The target was a (2Fe-2S) ferredoxin domain-containing protein from Pseudomonadota.

Target sequence: MKGGATTIYVCMNTDCKSRGAQSVIDALQAHLEKSGKTEFKVEPYICFSACNSGPNVVVTDQRCWLSGVQPSDAKNIVRYLQGGPPVERLQGKNDPDLEEMIFSLIDAGLISD

Starting antibody Fv, with its heavy (H:) and light (L:) chains each numbered sequentially: VH: QVQLVQSGAEVKKPGSSVKVSCKASGGTSEPLVISWVRQAPGQGLEWMGWIVISSDIINYAQKFQGRVIITADESSNTAYMELNSLKSEDTAVYYCAKILYEKSEYTSAYYFVGLDIWGQGTMVTVSS VL: DIVLTQTPLSLPVSLGDQASISCRSSQSLEDFEGDNYLHWYLQKPGQSPKLLIYKGSDRYSGVPDRFSGSGSGTDFTLKISRVEAEDLGVYFCSQNFDFLTYTFGAGTKLELK

A model of the two together, with the target as the first chain:
């Protein structure tokens, strides 16, 4: 088991980038810095076929997939990851079979540390 | 160095099924992801799907969804591809191949790239 | 689906010639890191395909340096600086831009004049 921060992955593939993924990264990083939350880190990743739902945010430790994320969502996302209420607008947007395959690949150690 | 050895050639009648095996040996401790690719005589390559041997995570090409069953036996380090309801158009050489995967320089994620180690191929002939 | 178009379909050469094979993609294969998910294979007569180049330009282990890959986005080229008899066969380009699914070009047959 790897100790350390929980990774919040933000998709940076071409279509997600054009939909504002960098601004989502910046907003998450700024919120984490301002609030002193060292248990989270933000990293880019390459989304799979889900770019039409982008920007996508994936948190592997919590089996969380959020789609259509905007920079204004950053605070509510972090609160949710800490046990707060769901951000319902952002959930349930993808093919459930795709989401489960991605999480299973993560469990197998193929697309995460 | 991983090596992939496939089962032998098969002759089948239309409407039957075929199951081709692919045994991996000589590998590392890292998970093996085995892809299936076919090639009809004189034609190009057609990806069918892949499986993670250790975890039975499977992805199928849309064209083959519902006709192909890909499985694995972790204890024997063997992947299988079963194609049902065979037609003459399914006459092809069927290859297994290992997926090469890499860690991103910017993230902690791994992702798949090319097919680096190939089995010798299994000819499946479907004839009346 | 992403379509790969190879040209030419047949390339007659003399030994010692330089050879150049094109692969065009119906959409960009370049990720946010600048890597291109376009790969090249050689299939010699009666043999399985062998990986030559991956990610557009990276030479696979054991591949002679007379093989080079170039291009980005939608246009890719495989060059052989000096064709040898062992280089004859069919060359395929392949892509897996979504990291999960693969498609192949139709192939280019490199053959003696």
């Amino acid at each position: 088991m790897k100790g350390g921060a929980t990774t919040i992955y933000v998709c940076m593939n071409t279509d997600c980038k054009s939909r504002g993924a960098q601004s989502v990264i910046d907003a998450l990083q700024a919120h984490l810095e301002k609030s002193g939350k060292t248990e989270f880190k933000v990293e880019p990743y390459i989304c799979f076929s889900a770019c039409n739902s982008g920007p996508n945010v994936v948190v592997t430790d919590q089996r969380c997939w959020l789609s259509g994320v905007q920079p204004s969502d950053a605070k509510n996302i972090v609160r949710y990851l800490q046990g707060g209420p769901p951000v319902e607008r952002l959930q349930g947007k993808n093919d459930p079979d795709l989401e489960e395959m991605i999480f299973s690949l993560i469990d197998a150690g193929l697309i995460s540390d | 160095q991983v090596q992939l050895v496939q089962s032998g050639a098969e002759v089948k009648k239309p409407g039957s099924s075929v199951k081709v095996s692919c045994k991996a040996s000589g590998g590392t401790s890292e998970p093996l992801v085995i892809s299936w690719v076919r090639q009809a005589p004189g034609q190009g390559l057609e990806w069918m799907g892949w499986i993670v041997i250790s975890s039975d995570i499977i992805n199928y090409a849309q064209k083959f969804q519902g006709r192909v069953i890909i499985t694995a036996d972790e204890s024997s380090n063997t992947a299988y591809m079963e194609l049902n309801s065979l037609k003459s158009e399914d006459t092809a050489v069927y290859y297994c191949a290992k997926i090469l995967y890499e860690k991103s320089e910017y993230t902690s994620a791994y992702y798949f790239v090319g097919l680096d180690i190939w089995g010798q191929g299994t000819m499946v002939t479907v004839s009346s | 689906d992403i379509v790969l178009t190879q040209t030419p379909l047949s390339l007659p050469v003399s030994l010692g010639d330089q050879a150049s094979i094109s692969c065009r993609s119906s959409q960009s294969l370049e990720d946010f890191e600048g890597d291109n998910y376009l790969h090249w294979y050689l299939q010699k007569p009666g043999q399985s395909p062998k990986l030559l180049i991956y990610k557009g330009s990276d030479r696979y282990s054991g591949v002679p340096d007379r093989f080079s890959g170039s291009g980005s986005g939608t246009d890719f080229t495989l060059k052989i600086s000096r064709v040898e008899a062992e280089d004859l066969g069919v060359y395929f380009c392949s892509q897996n831009f979504d990291f999960l699914t693969y498609t192949f070009g139709a192939g280019t047959k490199l053959e003696l004049k």

Every structure and binding outcome described here was computed, not measured in an experiment.

The first variant combined H:isoleucine 57 to threonine, H:tyrosine 110 to phenylalanine and L:leucine 100 to phenylalanine. Predicted binding was stronger, and this became the parent, the design on which further mutations were made. In CDR-H2, H:Thr57 kept the contacts with target Ser104 and Leu105 and added Met101. In CDR-H3, H:Tyr110 had rested against target Leu110, whereas H:Phe110 lay along Ile111, Ser112 and Asp113, its backbone hydrogen-bonded to Tyr45 and Ile111. In CDR-L3, L:Phe100 gave up target Phe48 but kept Met101 and reached Ile102, Leu105 and Ile111. The larger ring plausibly covered this hydrophobic patch better, though no single mutation could be credited.

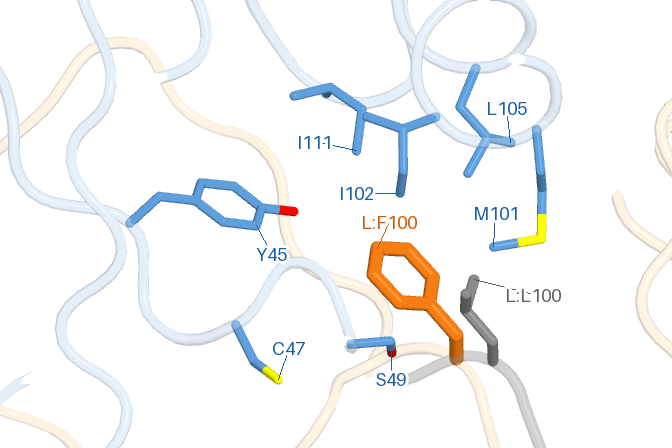
L:leucine 100 to phenylalanine is shown with the old side chain in gray, the new one in orange and target residues, including Met101, Ile102, Leu105 and Ile111, in blue. Only one of the repeated predictions is pictured each time, with dashes for its possible hydrogen bonds; only those that persist from model to model count as bonds in the text.

Next came H:phenylalanine 112 to isoleucine with L:phenylalanine 32 to leucine. The pair made predicted binding far weaker, so the parent stayed. H:Phe112 had touched target Leu110, while L:Phe32 in CDR-L1 had spanned Met12, Pro44, Tyr45 and Ile46. The variant could not be placed reliably on the target, and the loss of either ring might have been responsible.

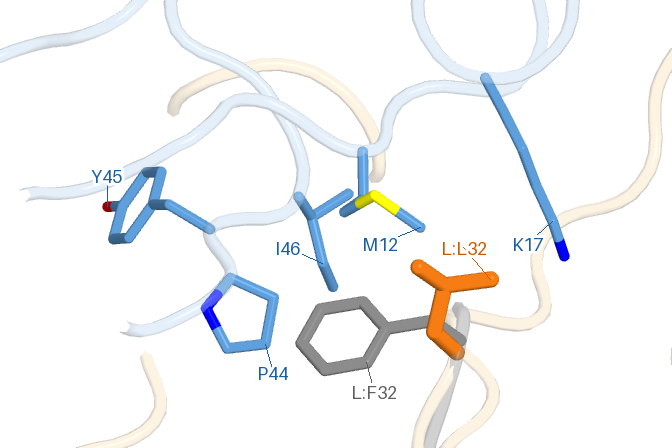
L:phenylalanine 32 to leucine is overlaid on the parent's pose near target Met12, Pro44, Tyr45 and Ile46.

Mutating H:serine 55 to glycine and H:phenylalanine 110 to tyrosine left predicted binding about the same, and neither mutation was kept. H:Ser55 in CDR-H2 had only grazed target Ala108, so glycine had little to lose. H:Tyr110 retained the phenylalanine's contacts and added a hydrogen bond to target Asp113, while L:Phe100 lost Ile111. A new hydrogen bond may bring little when its partners must give up water to form it.

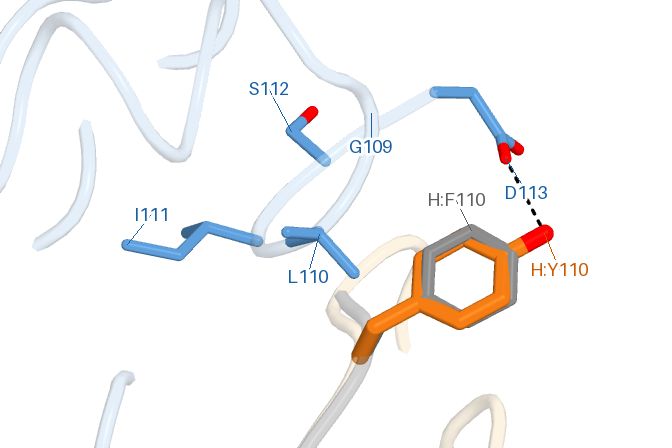
H:phenylalanine 110 to tyrosine appears beside target Ile111, Ser112 and Asp113.

With L:phenylalanine 32 to isoleucine as the only mutation, predicted binding was much weaker, and the parent was retained. No dependable bound arrangement emerged, so new contacts could not be read. Isoleucine is also hydrophobic, which suggested that the target surface around Met12 and Pro44 needed the size or flat shape of the ring.

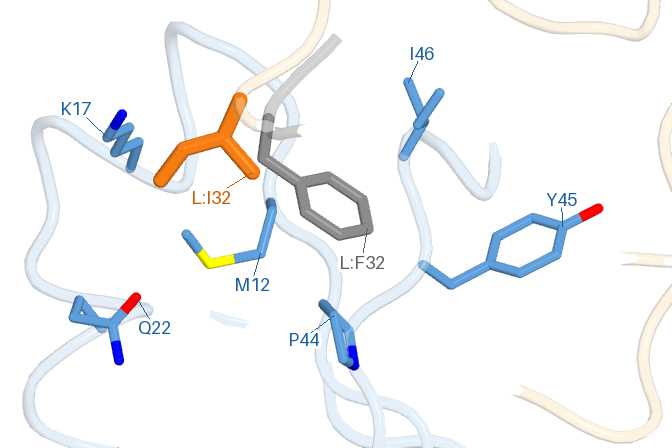
L:phenylalanine 32 to isoleucine is superimposed on the parent's pose by target Met12, Pro44, Tyr45 and Ile46.

Another variant paired H:isoleucine 58 to threonine with L:phenylalanine 99 to proline. Its predicted binding was far stronger, and it became the parent. Either residue at H:58 in CDR-H2 merely brushed target Met101. In CDR-L3, L:Phe99 had contacted target Tyr45 and Ile46, and L:Pro99 met Ile46 and Cys47. Hydrogen bonds appeared from the H:Ala109 backbone to target Tyr9 and from H:Tyr111 to the backbone of target Ile46, although H:Phe112 and L:Asp98 lost some packing. Proline restricts its backbone and may have helped the neighboring loops settle, but the two mutations were not tested separately.

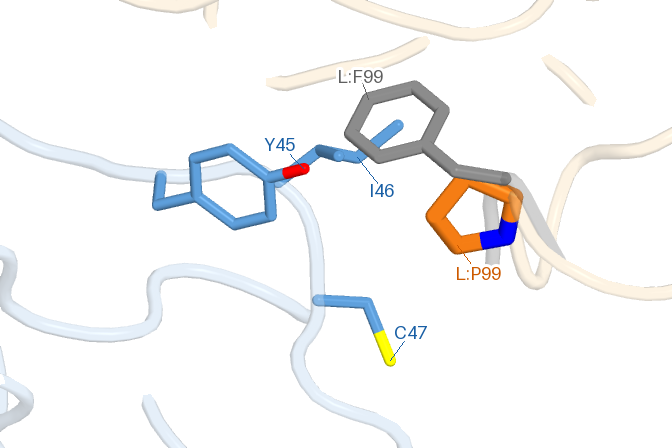
L:phenylalanine 99 to proline is drawn with target Tyr45, Ile46 and Cys47.

Changing L:tyrosine 37 to arginine gave stronger predicted binding, and the mutation was carried forward. Both side chains at this CDR-L1 position lay against target Ile46. Elsewhere, L:Asp98 gained contact with target Ser49 and the H:Phe110 backbone bond to Tyr45 reappeared, while L:Phe97 lost Ile46. The contact at the mutated site did not explain the gain, which may have come from small shifts around it.

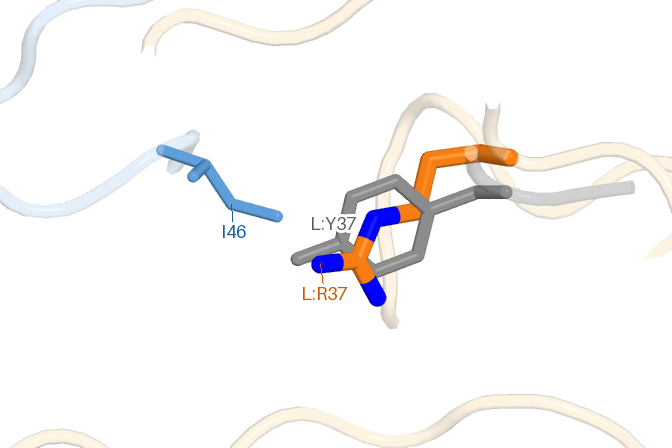
L:tyrosine 37 to arginine is shown next to target Ile46.

H:serine 55 to aspartate was then tried with L:phenylalanine 32 to leucine. Predicted binding was far weaker, and both were discarded. In the parent, H:Ser55 had scarcely reached target Ala108, while L:Phe32 had covered Met12 and Pro44. The variant's placement was too uncertain to interpret. Losing the ring was the likelier cause, given the earlier isoleucine result, though the added charge could have contributed.

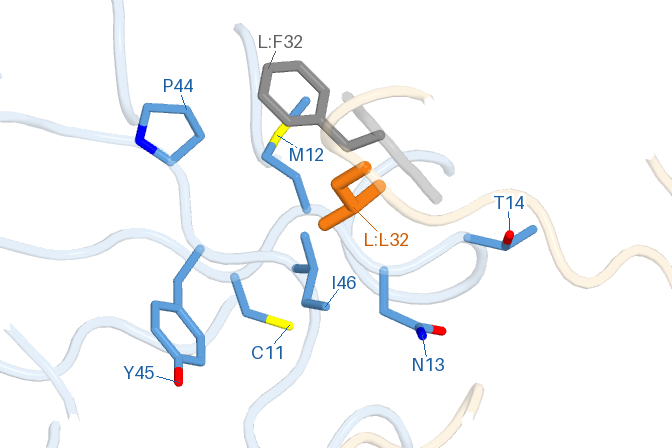
L:phenylalanine 32 to leucine is laid onto the parent's pose among target residues including Met12, Asn13 and Pro44.

The single mutation H:alanine 109 to tryptophan led to much weaker predicted binding and was not kept. This CDR-H3 alanine had sat against target Tyr9 and Tyr45. Tryptophan also reached Phe48 and Ile111, but the backbone hydrogen bond to Tyr9 disappeared, as did the salt bridge between H:Lys103 and target Asp113. The bulky ring probably displaced the loop, costing more than its extra contacts returned.

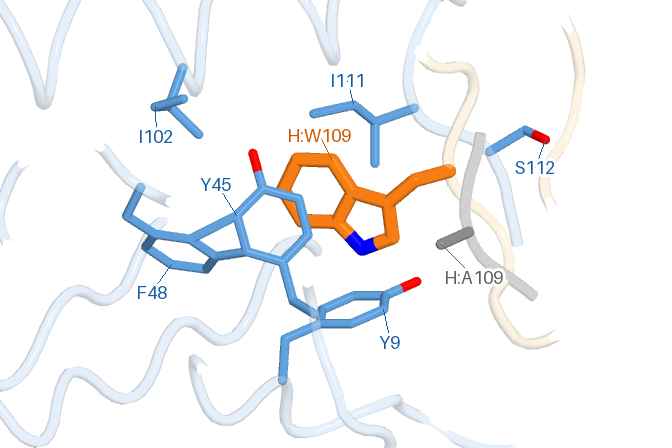
H:alanine 109 to tryptophan is shown with target Tyr9, Tyr45, Phe48 and Ile111.

A triple variant carried H:tryptophan 50 to aspartate, L:aspartate 31 to phenylalanine and L:phenylalanine 32 to isoleucine. It was predicted to bind far more weakly, leaving the parent in place. H:Trp50 in CDR-H2 had covered target Met101 and Leu105, but aspartate, a poor match for that nonpolar helix face, hardly met Met101. The antibody also adopted a different pose: L:31 moved from target Ile46 to Ser49 and Ala50, and L:32 left Met12 and Pro44 for a faint contact with Asn13. Each mutation's share of the loss remained unclear.

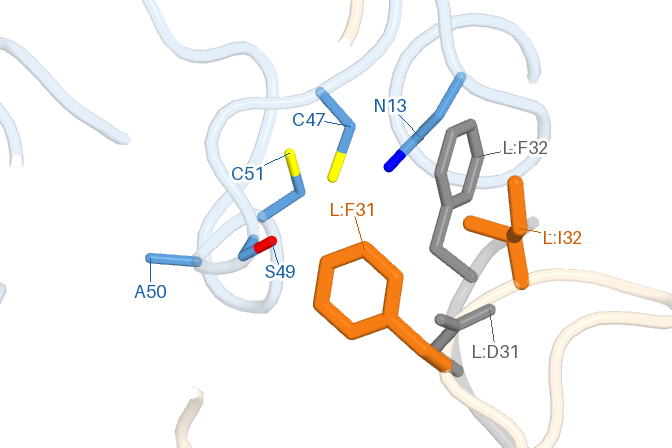
L:phenylalanine 32 to isoleucine and L:aspartate 31 to phenylalanine appear near target Asn13, Ser49 and Ala50, with the parent laid onto the new pose.

After mutation of H:tyrosine 111 to phenylalanine, predicted binding was weaker, so tyrosine stayed. The CDR-H3 ring still lay against target Tyr45 and Ile46, but the hydrogen bond to the Ile46 backbone was gone. Since only a hydroxyl had been removed, that bond probably mattered, although contacts also shifted around H:Ser108 and L:Arg37.

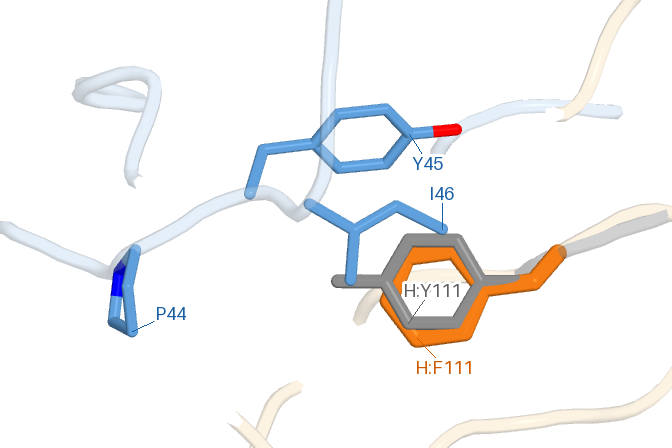
H:tyrosine 111 to phenylalanine is drawn beside target Pro44, Tyr45 and Ile46.

The next variant joined H:tyrosine 111 to methionine, L:arginine 37 to tyrosine and L:phenylalanine 97 to leucine. Far weaker predicted binding ruled it out. H:Met111 touched target Tyr45 and Ile46 without the hydrogen bond, L:Tyr37 still met Ile46, and L:Leu97 in CDR-L3 traded glancing contacts with Thr14 and Cys47 for Ile46. H:Ser108 also lost its bonds to target Lys41 and Asp113. Removing the H:111 hydroxyl and undoing the favorable arginine may have compounded each other.

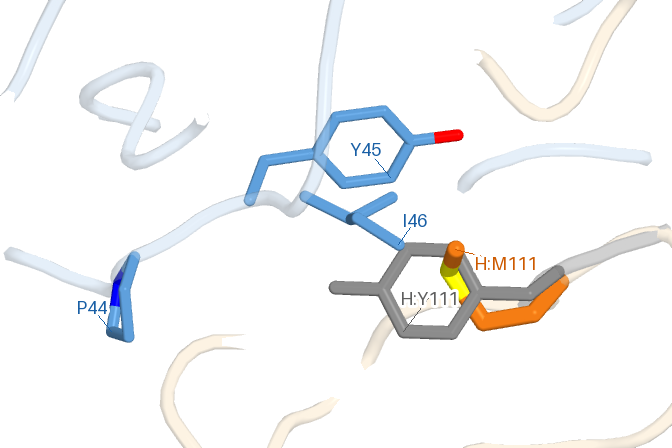
H:tyrosine 111 to methionine appears with target Pro44, Tyr45 and Ile46.

Together, H:serine 108 to alanine and H:phenylalanine 112 to tyrosine made predicted binding much weaker, and the parent stood. In CDR-H3, H:Ala108 kept its backbone bonds but lacked serine's side-chain hydrogen bonds to target Lys41 and Glu43. Either ring at H:112 only skimmed target Leu105 and Leu110. The bonds from H:Ala109 to target Tyr9 and from H:Tyr111 to Ile46 also vanished. The serine may have helped anchor the loop, though its effect was not isolated.

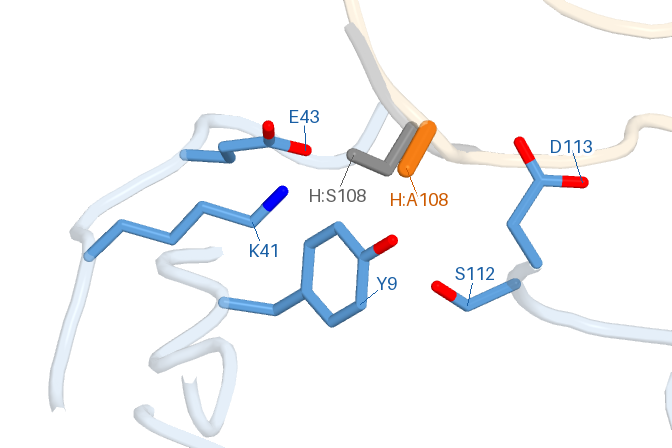
H:serine 108 to alanine is shown among target Tyr9, Lys41, Glu43 and Asp113.

Mutating H:asparagine 59 to lysine made no appreciable difference to predicted binding, and asparagine was retained. Both residues touched target Met101 from CDR-H2, and the added charge found no evident partner.

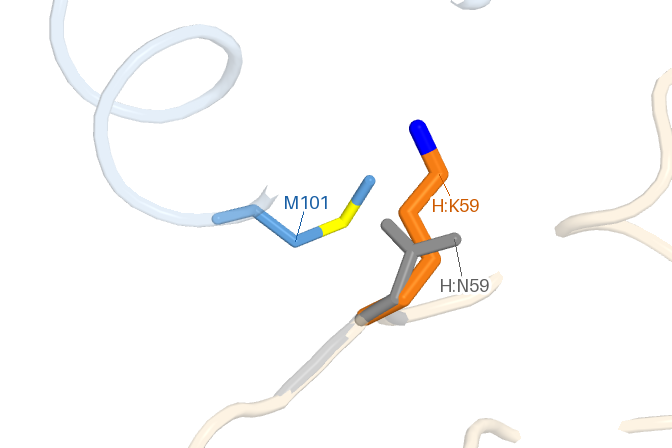
H:asparagine 59 to lysine is drawn next to target Met101.

H:alanine 109 to methionine was combined with L:aspartate 31 to tryptophan and L:arginine 37 to glutamine. Predicted binding came out far weaker, and the variant was dropped. Like tryptophan before it, H:Met109 reached target Ile111 but lost the backbone bond to Tyr9. L:Trp31 preserved the contact with target Ile46, whereas L:Gln37 lost it. Crowding at H:109 would fit both results, but the light-chain mutations could also have hurt.

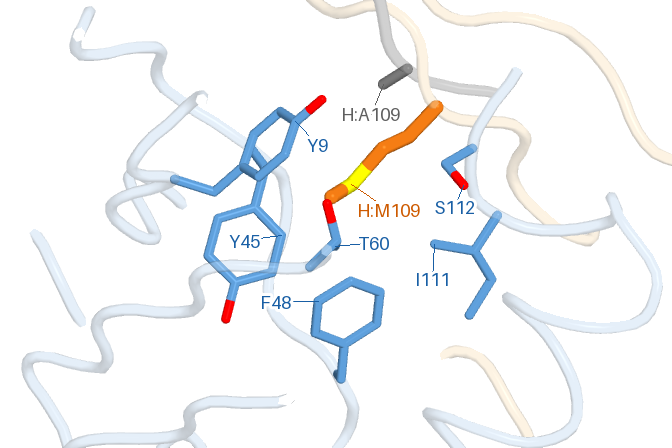
H:alanine 109 to methionine appears near target Tyr9, Tyr45, Phe48 and Ile111.

The best design overall carried H:Thr57, H:Thr58, H:Phe110, L:Arg37, L:Pro99 and L:Phe100, and its predicted binding was far stronger than that of the starting antibody.

Final sequence: VH: QVQLVQSGAEVKKPGSSVKVSCKASGGTSEPLVISWVRQAPGQGLEWMGWIVISSDTTNYAQKFQGRVIITADESSNTAYMELNSLKSEDTAVYYCAKILYEKSEYTSAFYFVGLDIWGQGTMVTVSS VL: DIVLTQTPLSLPVSLGDQASISCRSSQSLEDFEGDNRLHWYLQKPGQSPKLLIYKGSDRYSGVPDRFSGSGSGTDFTLKISRVEAEDLGVYFCSQNFDPFTYTFGAGTKLELK

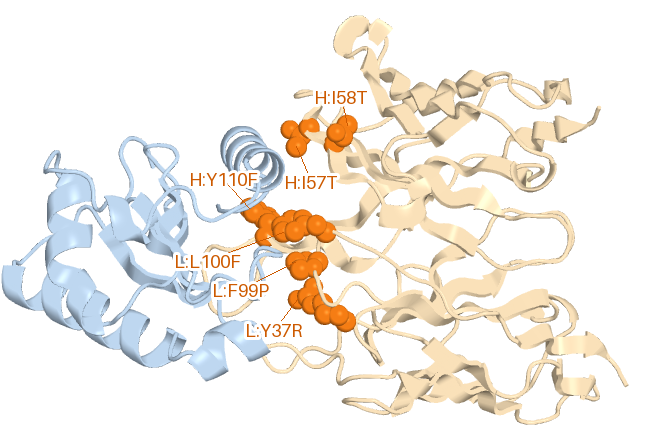
The whole final complex is shown with the target in pale blue, the antibody in pale orange and the side chains that differ from the start as orange spheres.

Against this target, the predictions favored a CDR-H3 held by well-placed polar contacts: H:Ser108 bonded to target Lys41 and Glu43, a small H:Ala109 against Tyr9 and Tyr45, the H:Tyr111 hydroxyl at the Ile46 backbone, and H:Lys103 paired with Asp113. Either phenylalanine or tyrosine appeared acceptable at H:110. They also favored aromatic cover for nonpolar surfaces, most clearly L:Phe32 on target Met12 and Pro44 and, on evidence from combined mutations only, H:Trp50 and L:Phe100 on the helix bearing Met101 and Leu105. Near target Ile46, arginine was preferred to tyrosine at L:37, and L:Pro99 was part of a large predicted gain alongside H:Thr58. The changes to avoid, by these predictions, were aliphatic replacements for L:Phe32, bulk at H:109, and loss of the hydroxyl at H:111 and probably at H:108.